Editing a minibinder against a DUF4375 domain-containing protein from Nocardioides jejuensis

Target sequence (possibly one domain of the protein): MTCLDDQMRVVAALSMTAVLSVTACSGSGKSQQTPSDSTPTAASIDSVTPMPTDDAWDLYERLGDGDRSALSTRQQAVFAICDLRQEVNSGGFDSYFRSWGGDTAQVALVALPEALGDSWAALLQEAMRTLGPQYPADADARSDLLEDRDVIAELNELDSRLYELEEATDADDRVNAYLAAAP

Starting binder, 69 residues: GPDIYVADIEPDRLTLYRNDEYVGTRDLDPEEGPIHRLVFDLPDGDVVIILIIREGDETYVTIARLPNN

Modelled complex:
């Protein structure tokens, strides 16, 4: 629904349980593990501190491919952001939309203003719009749209803008802070 | 079956209805910038998140229903 004179009405039919299922999130990207930076040495046990930057990725590596319905809403939002960052940084928005990672794009979108900022949310919205006015929940539908649309150059430009946001944002620290702020 | 949500968006506020029942109203403070993230608690324990993004002359609205756990 488009804006008309600063007044608009949006109508949406949502199921009673709109848990963003992550069964499609068990894609082939699971084979990559983030190295652990734990350094347990004999020098001093009391001085060994777990690396805080690994909390969200560590949780994602352990639980991200499973059933996410038992996770808190904030944890599911963190996993959706991890889906986004993992897929786009490895294969671009084209890969993200064609795969299970893109199944959680709407969860990432609503969380990004708080987690990583407005620029991240605006970028994801621009990328999702290349598929048309409505974002398909089904990966096969998204793939069909991408095959019918001539958006490769536009997606490549959006990939570059996400890489710039990654350089300008300490996203690991901010996602970890977002996860830790949960009540 | 699915619930029917209606969001009435005015320049300074958003009002949400669920199956014709009032859910809540939120102010849209223009000083918060072009992006508004609104959270509504439902009686069954779920939340509805409405994200409003203004780009130029266009307004994009996303409505997501998520569990609150």

The site had two parts. The binder's first strand paired with a target strand running from Met8 to Leu14, while its later strands rested against target helices carrying Thr73, Leu109, Val110, Glu114, Gln125 and Arg129. All structures and effects on binding were computed by a model, and none was measured. Each trial edited the best design so far, called the parent sequence. Residues below are the binder's unless marked as the target's.

Trial 1. Y5M+V6E+I49F changed Tyr5, which lay against target Leu14, Val6, against target Arg9, and Ile49, against target Val110. Predicted affinity decreased. The model could not place the variant reliably, so blame could not be assigned, although losing the aromatic ring or crowding target Val110 were both plausible.

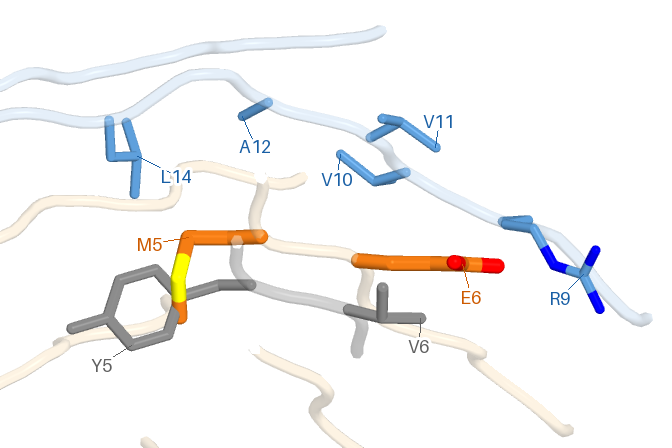
Y5M+V6E beside target Arg9, Ala12 and Leu14, with old side chains gray, new ones orange and target residues blue. Only one of the repeated predictions is pictured each time, with dashes for its possible hydrogen bonds; a bond that most other predictions lack is treated as absent in the text.

Trial 2. In I49L+E58D, the replaced Ile49 had touched target Val110, and Glu58 had only grazed target Arg129. The variant ranked worse, and its binding geometry was uncertain. Both edits were conservative, but even a moved branch or a shorter acid can change the fit.

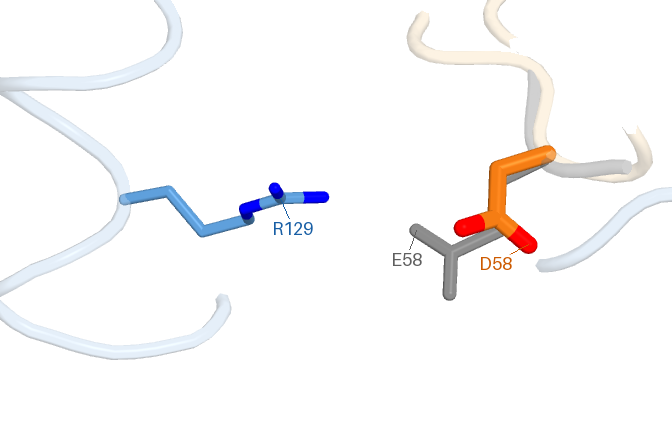
E58D near target Arg129, with the variant overlaid on the parent's pose.

Trial 3. D8I+D46E replaced Asp8, salt-bridged to target Arg9, and lengthened Asp46, which hardly reached target Met16. By the model, this binder was less likely to bind. No dependable complex emerged, but leaving the target arginine without its acidic partner was a reasonable suspect.

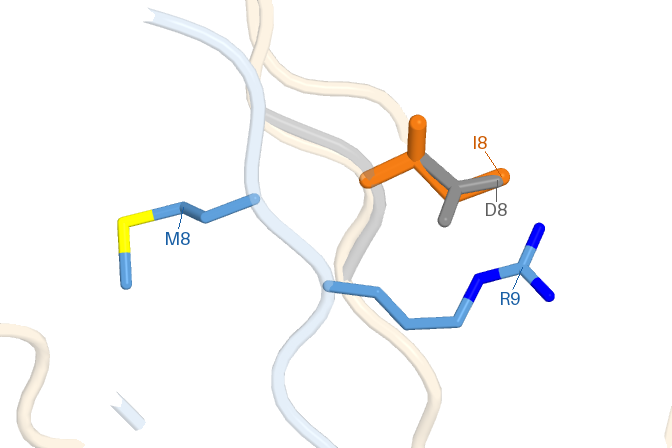
D8I beside target Met8 and Arg9, superimposed on the parent's pose.

Trial 4. I9W+A64M enlarged Ile9, which met target Met8 through both backbone and side chain, and Ala64, which brushed target Leu14 and Val110. It was predicted to bind worse and had no trustworthy placement. Either new side chain may have been too big for its space.

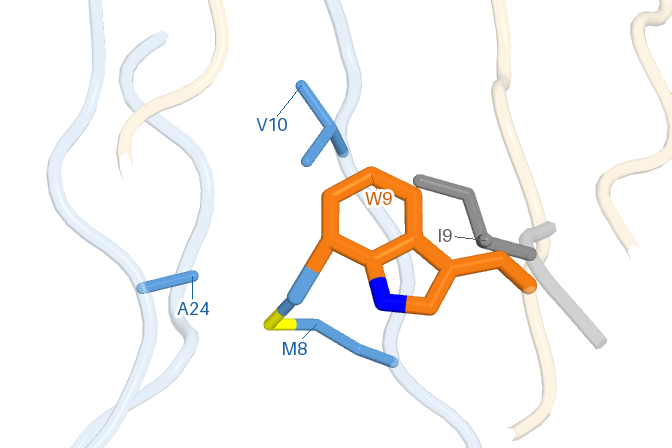
I9W among target Met8, Val10 and Ala24.

Trial 5. A7V+E55D+I63L altered Ala7, backbone-paired with target Val10; Glu55, salt-bridged to target Arg129 but near target Glu126; and Ile63, in light contact with the target strand. The design ranked worse, leaving the starting binder as the parent sequence. Without a reliable structure, the contacts offered no explanation.

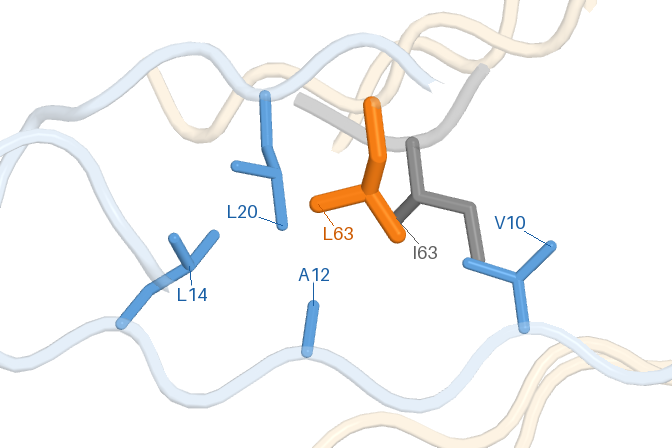
I63L near target Val10, Ala12, Leu14 and Leu20.

Trial 6. A7L+D46F changed Ala7, opposite target Val10, and Asp46, on the fringe of target Met16. Predicted affinity increased sharply, and this became the parent sequence. Leu7 kept the backbone bond and added side-chain contact with target Val10, while Phe46 settled against target Met16. Ile35, Val61 and Ile63 also gained contacts. Covering nonpolar target surface probably helped, and aromatic rings suit methionine, but neither edit was tested alone.

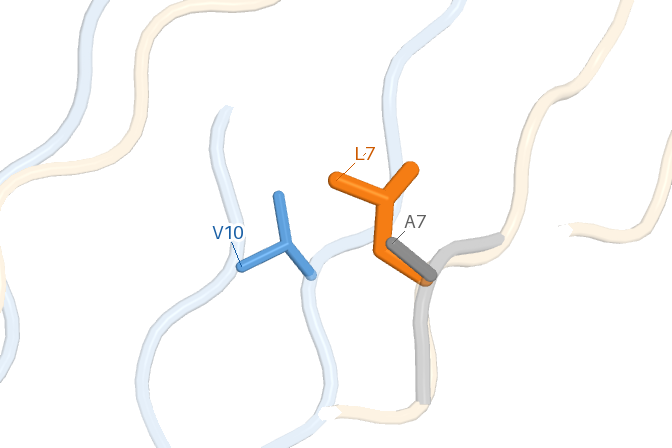
A7L beside target Val10, with the old binder overlaid on the new pose.

Trial 7. Y5F+R37Q removed the hydroxyl from Tyr5, beside target Leu14, and the charge from Arg37, which had bonded to the target's Val110 backbone, touched its Pro113 and salt-bridged its Glu114. The variant ranked far worse and could not be positioned with confidence. That left the structural cause open.

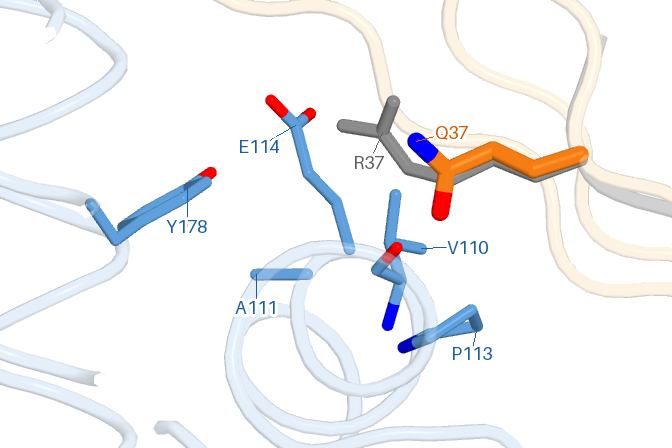
R37Q near target Val110, Pro113 and Glu114.

Trial 8. Y5F+R37Q+A64V repeated those edits and also enlarged Ala64, which by then touched target Val19 and Val110. This combination was predicted to bind better than the parent sequence and replaced it. Phe5 kept tyrosine's contacts, Gln37 kept only the backbone bond, and Val64 additionally reached target Gln106. Nearby packing shifted, and Leu7 lost its side-chain contact with target Val10. As the only difference from trial 7, A64V accounted for the reversal, probably by filling space between the target's strand and helix.

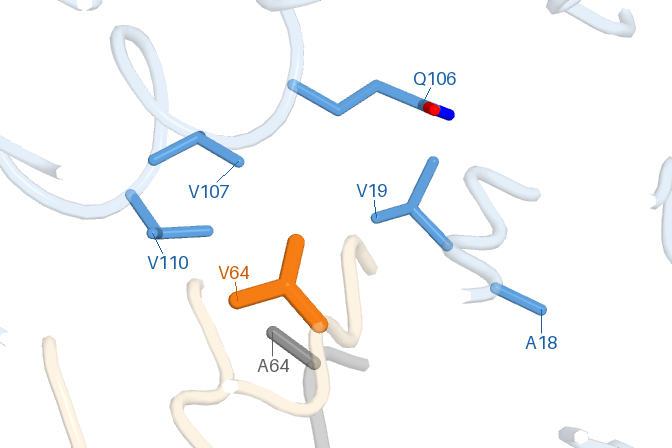
A64V among target Val19, Gln106, Val107 and Val110.

Trial 9. E32D+R65N shortened Glu32, a loop residue with no consistent target contact, and Arg65, which lay along target Leu14, Ser15 and Met16 and hydrogen-bonded to their backbone. Predicted affinity decreased steeply. The model found no convincing arrangement, so the two edits' effects could not be separated.

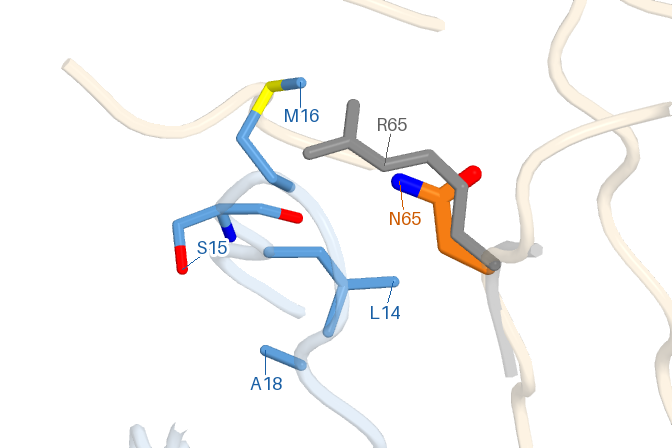
R65N near target Leu14, Ser15, Met16 and Ala18, overlaid on the parent's pose.

Trial 10. D3N+L66I changed Asp3, backbone-paired with target Leu14, and Leu66, which touched target Thr73 and Val107. It ranked far worse. Asn3 preserved the pairing, but Ile66 no longer reached target Val107, and Val61 lost target Val10. Branching closer to the backbone may have cost position 66 its reach, though the charge change at position 3 could also have mattered.

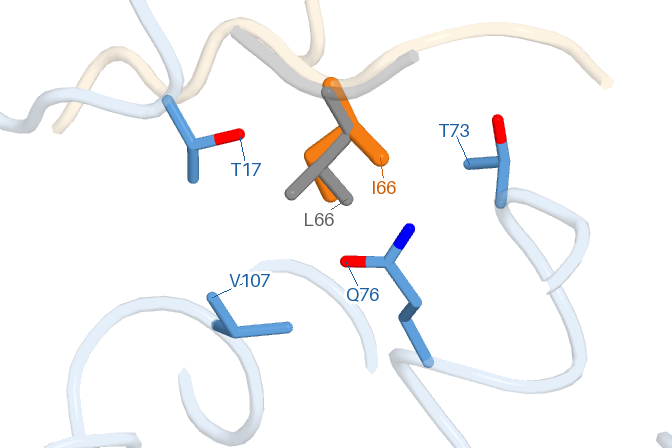
L66I among target Thr17, Thr73, Gln76 and Val107.

Trial 11. Q37R+F46L+R65Q edited Gln37, bonded to target Val110; Phe46, against target Met16; and Arg65, along target Leu14 to Met16. The model made this variant much less likely to bind. Arg37 regained the salt bridge to target Glu114, but Leu46 made no lasting contact, and Gln65 kept only one of the three hydrogen bonds. Both had let go of target Met16, a loss the restored salt bridge apparently could not offset.

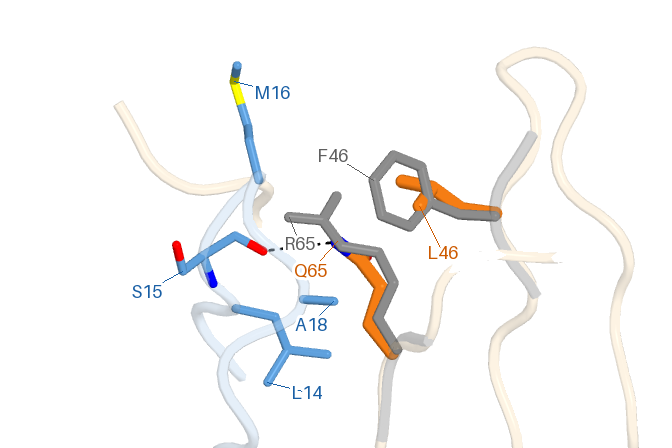
R65Q+F46L around target Leu14, Ser15 and Met16.

Trial 12. L38A+R65N trimmed Leu38, which had no regular target contact, and again replaced Arg65 along target Leu14 to Met16. Predicted affinity increased, and both edits entered the parent sequence. Asn65 still touched target Leu14 and now paired its backbone with target Thr17 and Ala18. In the tail, Asn68 packed against target Thr73 and Asn69 paired with target Leu71. The smaller side chain may have let the backbones approach. Given trial 9, however, any benefit depended on the accompanying edit, and the contacts did not show why.

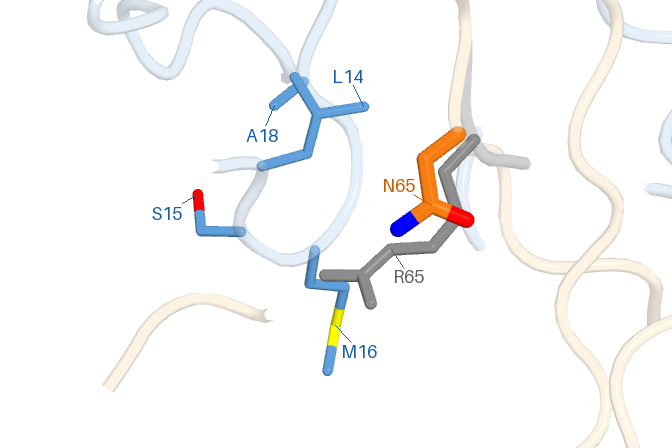
R65N beside target Leu14, Ser15, Met16 and Ala18.

Trial 13. E58D+N68D shortened Glu58, which skimmed target Thr23 and Ala24, and put a charge on Asn68, hydrogen-bonded to target Thr73. The variant was predicted to bind far worse, with no settled pose. Aspartate lacks asparagine's side-chain hydrogen-bond donor, which offered one explanation, but E58D had also appeared in the unsuccessful trial 2.

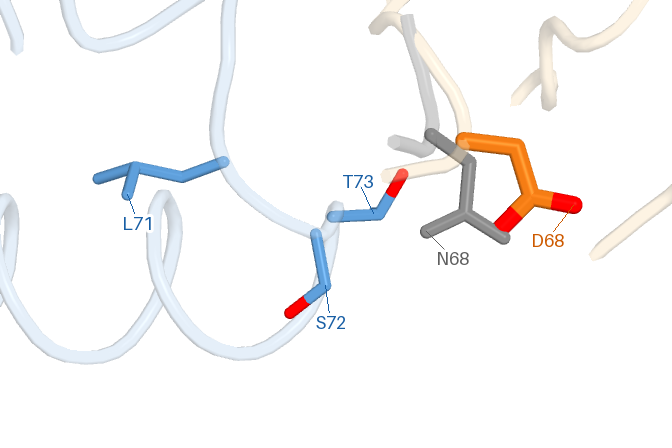
N68D near target Leu71, Ser72 and Thr73, superimposed on the parent's pose.

Trial 14. F5V+Y60L exchanged two aromatics for aliphatic residues: Phe5, against target Leu14, and Tyr60, across target Thr23, Gln125 and Arg129. A large decrease in predicted affinity followed. The complex was too uncertain to inspect, but the smaller side chains probably covered less of those surfaces.

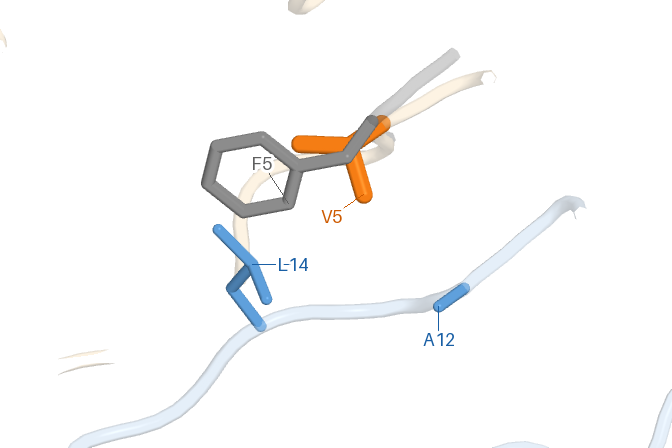
F5V beside target Ala12 and Leu14.

Trial 15. L7V+N68S shrank Leu7, paired with target Val10, and Asn68, bonded to target Thr73. It ranked worse and was not kept. Val7 retained the pairing, but Ser68 scarcely reached the threonine. Despite two new contacts nearby, the backbone bonds gained in trial 12 disappeared, suggesting that Asn68 had helped hold that stretch in place.

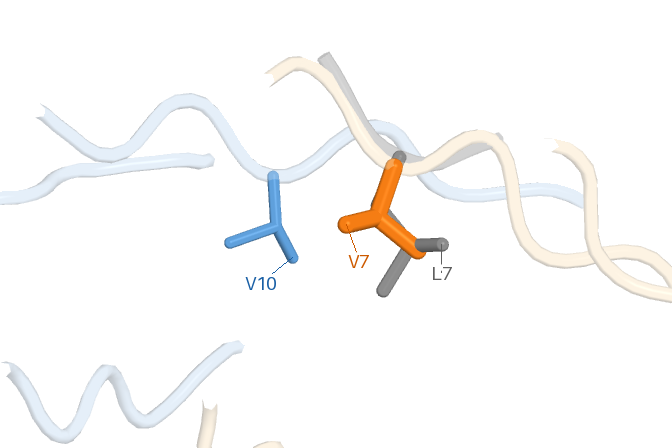
L7V beside target Val10.

The best design came from trial 12 and carried Y5F+A7L+R37Q+L38A+D46F+A64V+R65N. It ranked far better than the start, with a confidently predicted interface.

Final binder: GPDIFVLDIEPDRLTLYRNDEYVGTRDLDPEEGPIHQAVFDLPDGFVVIILIIREGDETYVTIVNLPNN

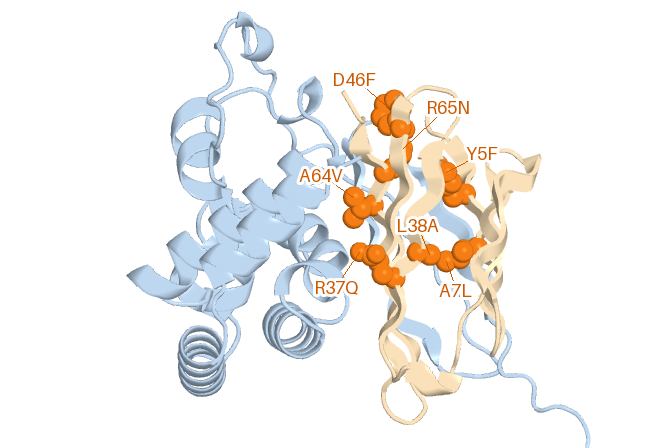
The final complex, with the target pale blue, the binder pale orange and side chains that differ from the start as orange spheres.

Overall, the predictions favored a binder that paired with two target strands: its first strand with target Met8 to Leu14, and its sixth with target Thr17 to Ala24. Around that backbone, they favored aromatics at binder positions 5, 46 and 60, an acid at 8 facing target Arg9, and moderate aliphatic side chains at Leu7, Ile9, Ile49, Val64 and Leu66. Neutral amides suited 37, 65 and 68, although the first two succeeded only with particular partner edits.

Designs that put bulky residues at 9, 49 or 64, removed the aromatic rings, gave up contact with target Met16 or replaced Asn68 all ranked lower, so the predictions argued against those changes. Only Val64's contribution was isolated; the other preferences were inferred from edits made together.